User: I have a nanobody design aimed at a DUF2185 domain-containing protein from Chitinophaga. How does it sit on the target?

Target: MNKKFKLSAKEIVDLIPPMGGALATDKITVDGMKIGYMYREKPINELDSGWRFFEGDEGQEYTNNTKNSGVYNVNTIANYDPTIIPYLLMPIGTKMERIPGTNRFKEVFD

Starting design: QVQLQESGGGLVQPGGSLRLSCAASGTTFTRKLQGWYRQAPGKERELVASIAILDLTAYAESVEGRFTISRDNVKNTLYLQMNSLKPEDTAMYYCRDLNLQSWGQGTQVTVSS

Predicted structure:
């Protein structure tokens, strides 16, 4: 099954310097929804930024299915939703939720 | 090789204001993602404010509403306007562009009662 991404390679422009890879769910890259939840965890290797991006309403069953997600350059995800860019400098351990109806995120804690 | 130079720090009373500047030599800022960090004695360096394309910004909760990040692309300069300063804002302040791996020497801000 081939995913039908909302953005083609020609539509991706350099919005940030190279920053490594990230995980994003298909809600963002296939369904074209805005990012509503994101967190940064310890990178698994030197190519990984540690960033993980979600629409925010994915259930556990959806997220447990690896077919519903992909690995992308952080710049690619920034093209899908540029509102994340000012937050990309946040440290490992950061968890953030979008303030509904805005371009801003707030930090959330356990 | 790009060098970053922070300036504008100093000693100020609580409630006062300072404007920090950051200039780059050797090349133009990329304008993609820039930020201000600070490090207080005995603490880790923390992000204070960032600015991205389309002038999207983010702020640490402790400074939101008091600090404003901005830039002047003609002067190739990044700014941090700091209002309503508190003793807790005392720190060495550093600027950064995401494309650059090194830190400058910083500029000291001291807020004392």
């Amino acid at each position: 099954m081939n995913k039908k991404f909302k953005l083609s390679a020609k539509e991706i422009v350099d919005l940030i310097p190279p920053m490594g890879g990230a995980l994003a769910t298909d809600k963002i890259t296939v369904d074209g929804m805005k990012i509503g939840y994101m967190y940064r965890e310890k990178p698994i290797n030197e190519l990984d930024s540690g960033w993980r991006f979600f629409e925010g309403d994915e259930g556990q069953e959806y997220t447990n299915n690896t077919k519903n997600s992909g690995v992308y350059n952080v710049n690619t995800i920034a093209n899908y939703d540029p509102t994340i860019i000012p937050y990309l400098l946040m440290p490992i351990g950061t968890k953030m939720e979008r303030i509904p109806g805005t371009n801003r995120f707030k930090e959330v804690f356990d | 090789q790009v060098q970053l130079q922070e300036s504008g720090g100093g000693l100020v009373q609580p409630g006062g204001s300072l404007r920090l500047s950051c200039a780059a030599s050797g090349t133009t800022f990329t304008r993609k993602l820039q930020g201000w960090y600070r490090q207080a004695p005995g603490k880790e360096r923390e992000l204070v404010a960032s600015i991205a394309i389309l002038d999207l910004t983010a702020y640490a909760e402790s400074v939101e509403g008091r600090f404003t990040i901005s830039r002047d692309n003609v002067k190739n300069t990044l700014y941090l306007q700091m209002n309503s300063l508190k003793p807790e804002d005392t720190a060495m302040y550093y600027c950064r562009d995401l494309n650059l791996q090194s830190w400058g020497q910083g500029t000291q801000v001291t807020v004392s009662s």

Reply: The structures, and every effect on binding, are a model's educated guesses rather than measurements. Numbering runs sequentially along each chain, without an antibody scheme.

The nanobody covers a largely nonpolar patch. In CDR2, Ala52, Ile53, Leu56 and Ala58 gather around the target's helical Pro82, Ile85, Pro86 and Tyr87, while Ser50 hydrogen-bonds to the Pro86 backbone. CDR1's Lys32 lies along the target loop from Asp14 to Pro17, and CDR3's Leu98 and Asn99 also meet Pro17. The binder's Leu33, Leu47 and Leu98 surround target Leu89, and framework Glu64 forms a salt bridge with target Arg104.

User: What happens with tyrosine in place of Leu33 and lysine in place of Ser50?

Reply: Predicted affinity is far lower, and the model finds no convincing pose. Leu33 rests on target Ile85 and Leu89, and Ser50 on Pro86. A larger ring could crowd that surface, and a charge could be costly to bury there, but either swap may be responsible. The starting design remains the baseline.

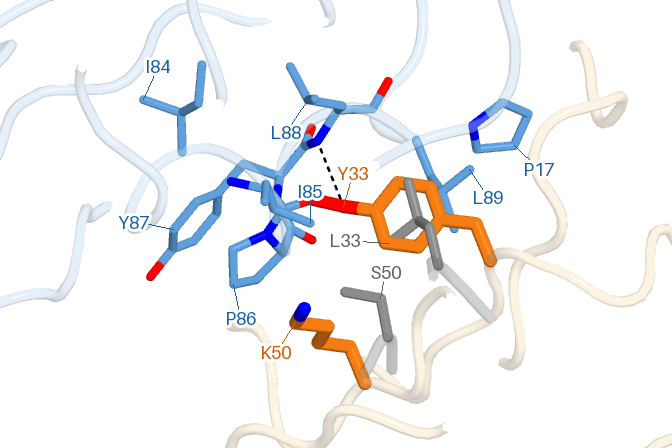
Tyr33 and Lys50 near target Ile85, Pro86 and Leu89, with old side chains gray, new ones orange and target residues blue. In every panel, a dashed line is a polar contact in that particular model; the text goes by what most predictions agree on, which may be fewer bonds.

User: And methionine in place of Ser50, with tyrosine in place of Asn99?

Reply: This pair scores above the start and becomes the baseline. Met50 gives up serine's hydrogen bond but lies against both Pro86 and Leu89 of the target. Tyr99 keeps the contact with target Pro17, adds Ile16, and hydrogen-bonds to the backbone of Leu15 and Ile16, a stretch that the binder's Lys32 now leaves.

Elsewhere, Leu56 reaches target Asn103, and framework Glu61 meets target Phe109 while approaching the like-charged Glu107. Fuller coverage of the nonpolar patch plausibly helps, though this step cannot divide the credit.

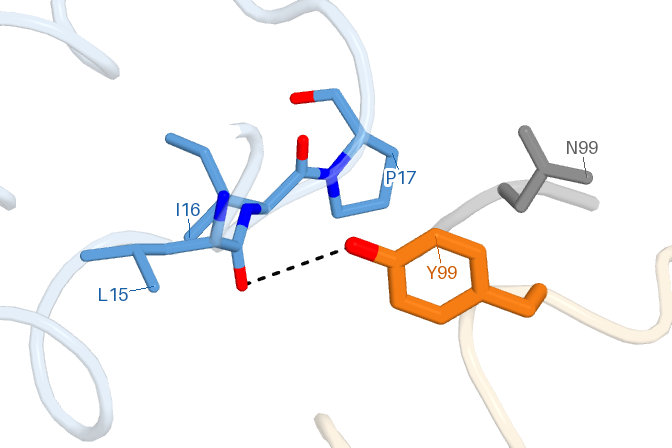
Tyrosine in place of Asn99, beside target Leu15, Ile16 and Pro17.

User: What about glutamate in place of Leu98?

Reply: Computed binding goes up, so Glu98 joins the baseline. Both side chains lean on target Leu89, glutamate presumably through its carbon stem. No new salt bridge or hydrogen bond appears, so the contacts leave the gain unexplained.

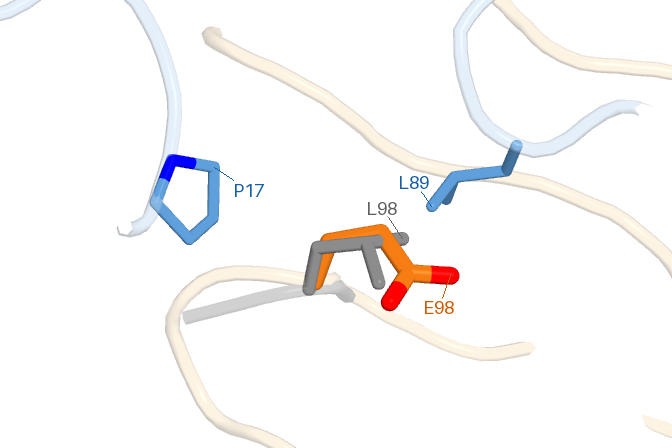
Glutamate in place of Leu98, near target Pro17 and Leu89.

User: Suppose we put lysine in place of Leu56 and leucine in place of Tyr99.

Reply: The design is much less likely to bind, by the model, and has no reliable pose. Leu56 covers target Pro82, Thr83, Pro86 and Asn103, where lysine may fit poorly. Leucine at 99 lacks tyrosine's hydrogen-bonding hydroxyl. Their separate effects are unknown, and neither is kept.

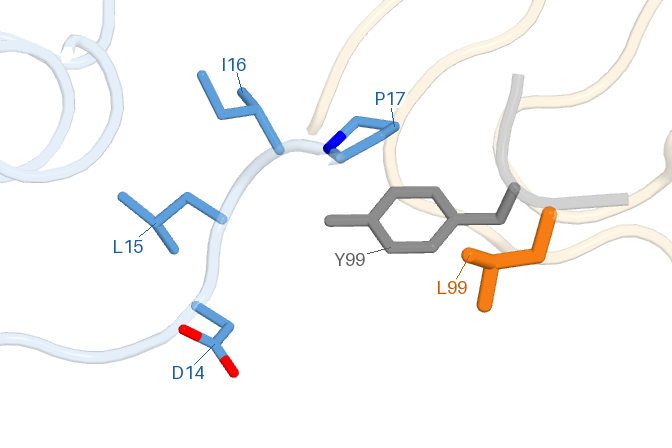
Leucine in place of Tyr99, overlaid on the earlier pose beside target Asp14 to Pro17.

User: How about threonine in place of both Ala52 and Ala58?

Reply: That scores far below the baseline, with no dependable placement. Both alanines touch target Pro86, with Ala52 also against Ile85 and Ala58 against Tyr87. My inference is that at least one site is too snug for a branched, polar side chain.

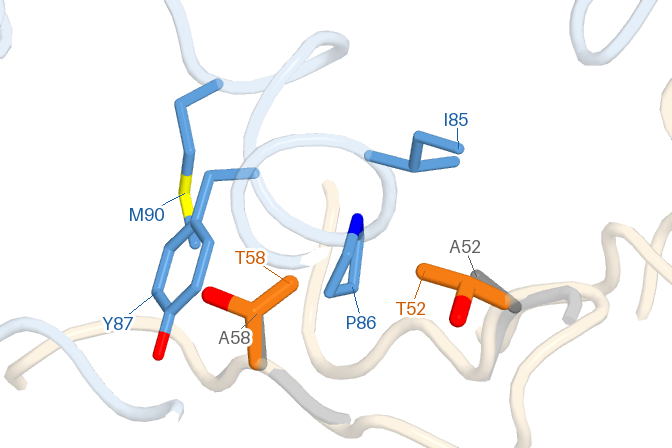
Thr52 and Thr58 overlaid on the earlier pose, near target Ile85, Pro86 and Tyr87.

User: What does asparagine in place of Tyr99, the original residue, do?

Reply: Predicted affinity drops sharply, so tyrosine stays. Asn99 makes no lasting contact, the pose shifts, and the binder's Leu47 loses target Met90. As a lone swap, this shows that position 99 matters in the current baseline, probably because a larger side chain holds the target's Leu15 to Pro17 loop.

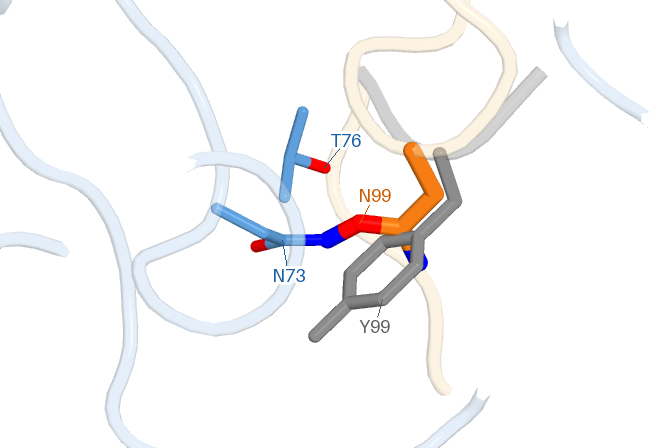
Asparagine in place of Tyr99, with the old binder overlaid on the new pose near target Asn73 and Thr76.

User: And alanine in place of Leu56?

Reply: Computed binding falls steeply, and the model cannot settle on a pose. A methyl group is probably too short to span target Pro82, Thr83, Pro86 and Asn103 as leucine does. With nothing else changed, the loss belongs to position 56.

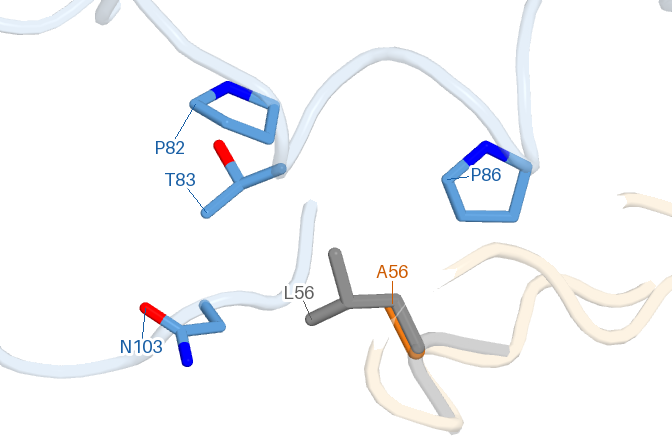
Alanine in place of Leu56, overlaid on the earlier pose near target Pro82, Thr83, Pro86 and Asn103.

User: What of arginine in place of Lys32, with threonine in place of Ala52?

Reply: This variant scores well below the baseline and lacks a trustworthy pose. Lys32 only grazes target Asp14, and arginine preserves its charge. Suspicion therefore falls on Thr52 crowding target Ile85 and Pro86, as it may have done alongside Thr58, but it is never tested alone.

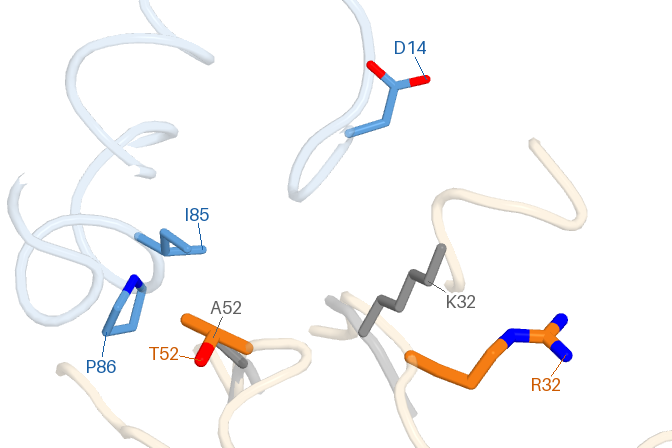
Arg32 and Thr52 overlaid on the earlier pose, near target Asp14, Ile85 and Pro86.

User: How does phenylalanine in place of Leu33 fare with tyrosine in place of Leu56?

Reply: By the model, binding is far less likely, and no clear pose emerges. Leu33 now only brushes target Pro17, Ile85, Pro86 and Leu89, while Leu56 fits against the helix. Rigid rings may suit these spaces poorly, though the pair cannot show which swap hurts.

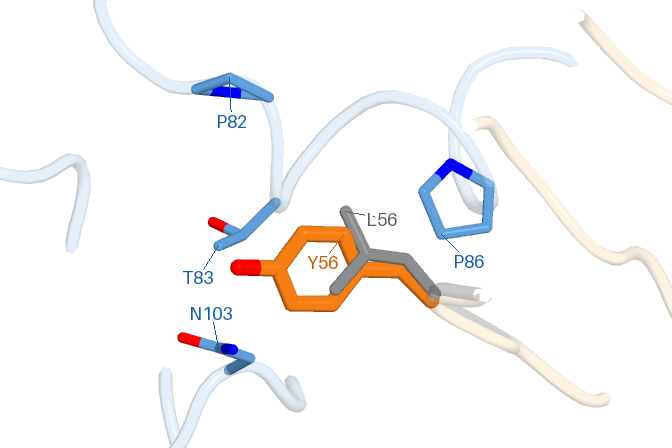
Tyrosine in place of Leu56, overlaid on the earlier pose near target Pro82, Thr83, Pro86 and Asn103.

User: What about lysine in place of Gln101, in CDR3?

Reply: Predicted affinity is about the same, and the baseline stands. Gln101 has no consistent contact, and lysine merely skims target Pro17. The position seems too peripheral for the new charge to matter.

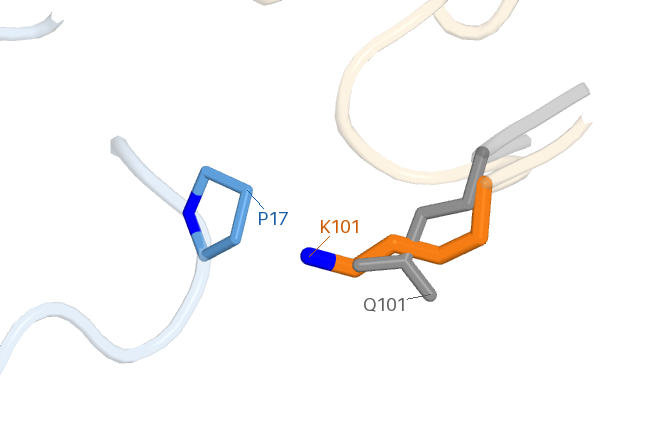
Lysine in place of Gln101, near target Pro17.

User: And tryptophan in place of Leu56, plus threonine in place of Tyr59?

Reply: Computed binding goes down a long way, leaving no credible pose. Tryptophan may be too bulky for leucine's seat by target Pro82 and Pro86. The binder's Tyr59 has only a faint contact with target Met90, but it could support CDR2's shape, so the cause is uncertain.

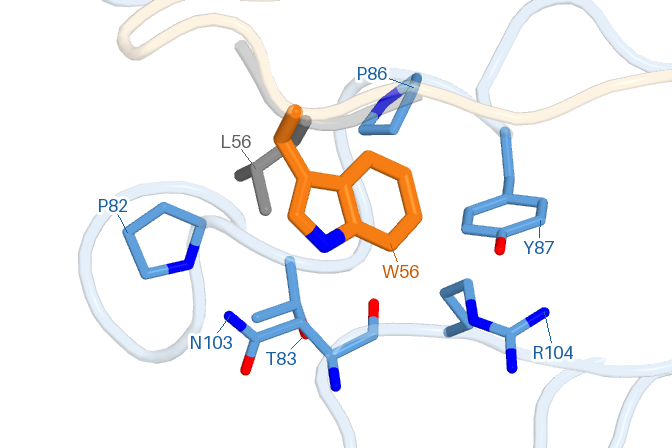
Tryptophan in place of Leu56, overlaid on the earlier pose near target Pro82, Thr83, Pro86 and Asn103.

User: What happens with valine in place of Ile53?

Reply: It scores level with the baseline, which keeps isoleucine. Ile53 nestles against target Leu15 and Ile85, and valine, one carbon shorter, touches both only lightly. That extra carbon apparently contributes little.

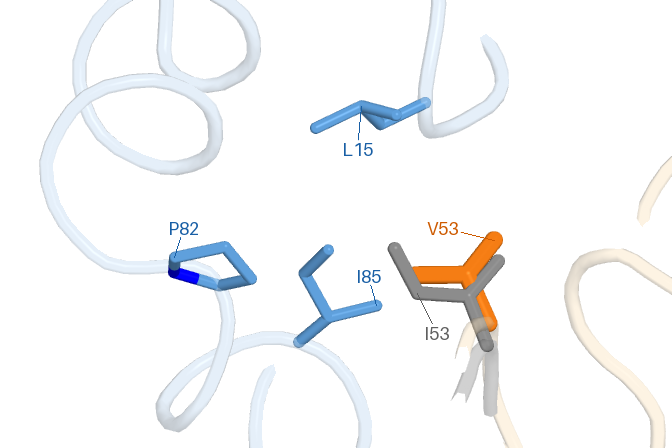
Valine in place of Ile53, near target Leu15, Pro82 and Ile85.

User: How about methionine in place of Tyr99?

Reply: The design is about as likely to bind, by the model, so Tyr99 remains. Methionine loses the backbone hydrogen bonds but lies along target Leu15, Ile16 and Pro17. Meanwhile, the binder's Lys32 hydrogen-bonds to the target's Asp14 backbone, and Leu33 settles on target Ile85. Given the asparagine result, covering this loop seems more important than tyrosine's particular bonds, although the new contacts may compensate.

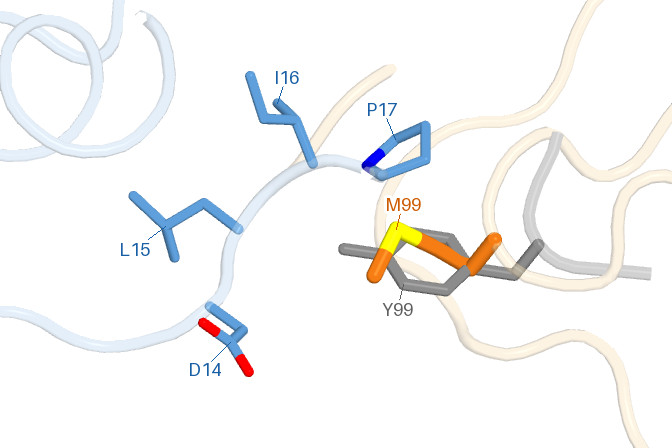
Methionine in place of Tyr99, beside target Asp14 to Pro17.

User: Suppose we use leucine in place of Ala52 and proline in place of Tyr99.

Reply: Predicted affinity is much lower, and the nanobody sits differently, so both are dropped. Leu52 loses alanine's contact with target Pro86 and only glances off Leu15, Ile16, Pro17 and Ile85. Pro99 holds no steady contact. Crowding at 52 or lost reach at 99 could each displace the binder.

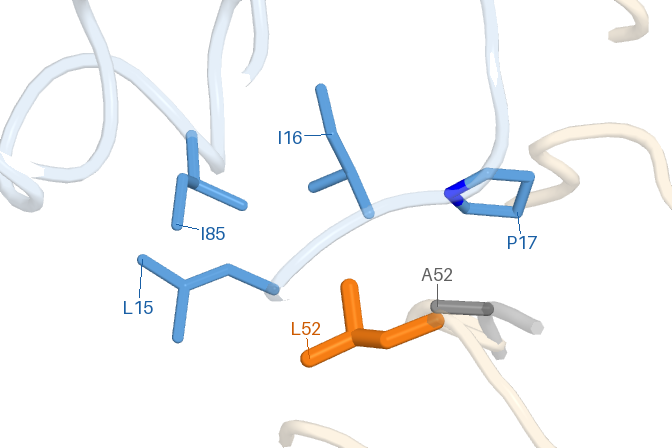
Leucine in place of Ala52, with the old binder overlaid on the new pose near target Leu15, Ile16, Pro17 and Ile85.

User: And glycine in place of Ile53, with aspartate in place of Tyr99?

Reply: Together they score far below the baseline, without a well-defined pose. Glycine removes the side chain that meets target Leu15 and Ile85. Aspartate is short like asparagine and would bring a charge to a nonpolar loop. Either could account for the loss.

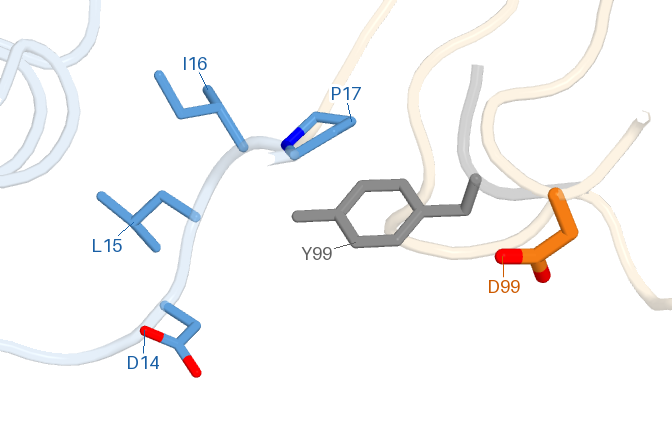
Aspartate in place of Tyr99, overlaid on the earlier pose beside target Asp14 to Pro17.

User: What about glutamate in place of Gln34, in CDR1, and tyrosine in place of Leu100, in CDR3?

Reply: Computed binding rises, and both swaps enter the baseline. Neither position steadily touches the target before or after, but neighboring Leu33 now rests firmly on target Ile85 and Leu89. The effect may be indirect, through the shape of the binder's loops, and cannot be assigned to one swap.

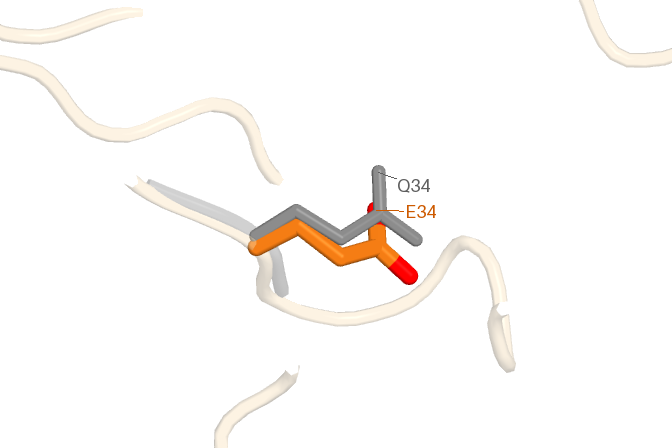
Glutamate in place of Gln34, with no target residue close enough to draw.

User: And proline in place of Leu56, with arginine in place of Ala58?

Reply: That makes binding much less likely, by the model, with no secure pose. Proline would give up leucine's reach and constrain CDR2. Arginine would put a long, charged chain where alanine tucks against target Pro86 and Tyr87. Both are plausible causes, and the baseline is unchanged.

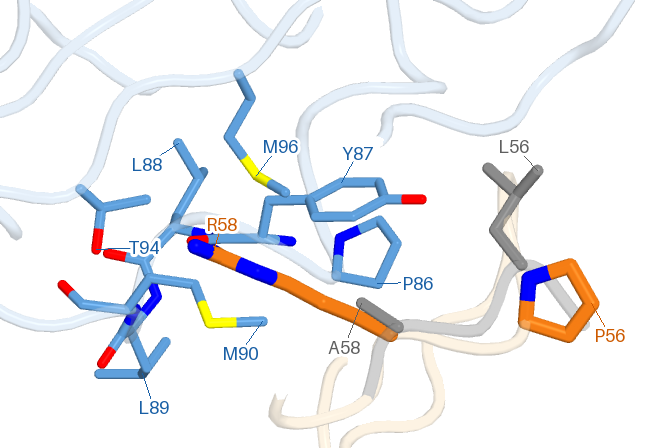
Pro56 and Arg58 overlaid on the earlier pose, near target Pro86, Tyr87, Leu89 and Met90.

User: Which design comes out best overall?

Reply: The one carrying Glu34, Met50, Glu98, Tyr99 and Tyr100. Its predicted affinity is far higher than the start's, and the model is confident of its interface.

Final design: QVQLQESGGGLVQPGGSLRLSCAASGTTFTRKLEGWYRQAPGKERELVAMIAILDLTAYAESVEGRFTISRDNVKNTLYLQMNSLKPEDTAMYYCRDEYYQSWGQGTQVTVSS

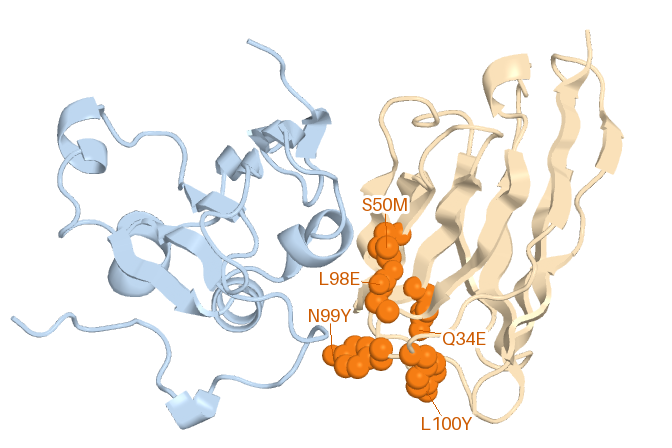
The final complex, with the target pale blue, the binder pale orange and side chains that differ from the start as orange spheres.

User: So what does this target want from a binder?

Reply: The predictions favor close-fitting, mostly nonpolar coverage of the target's Pro82 to Met90 stretch and its Leu15 to Pro17 loop. The clearest binder requirements are leucine at 56, against the helix, and a large side chain at 99, either tyrosine or methionine, against the loop.

Around those, the favored design keeps alanines at 52 and 58 beside target Pro86, with Leu33, Leu47 and Met50 around target Leu89. Position 53 accepts isoleucine or valine. Glutamate is preferred to leucine at 98, and Glu34 with Tyr100 helps as a pair, without a direct contact to explain either gain.

The predictions argue most directly against alanine at 56 and asparagine at 99. On weaker evidence from paired swaps, they also disfavor enlarging 52 or 58, placing rings at 33 or 56, and putting positive charges at 50 or 56, against the target's nonpolar patch.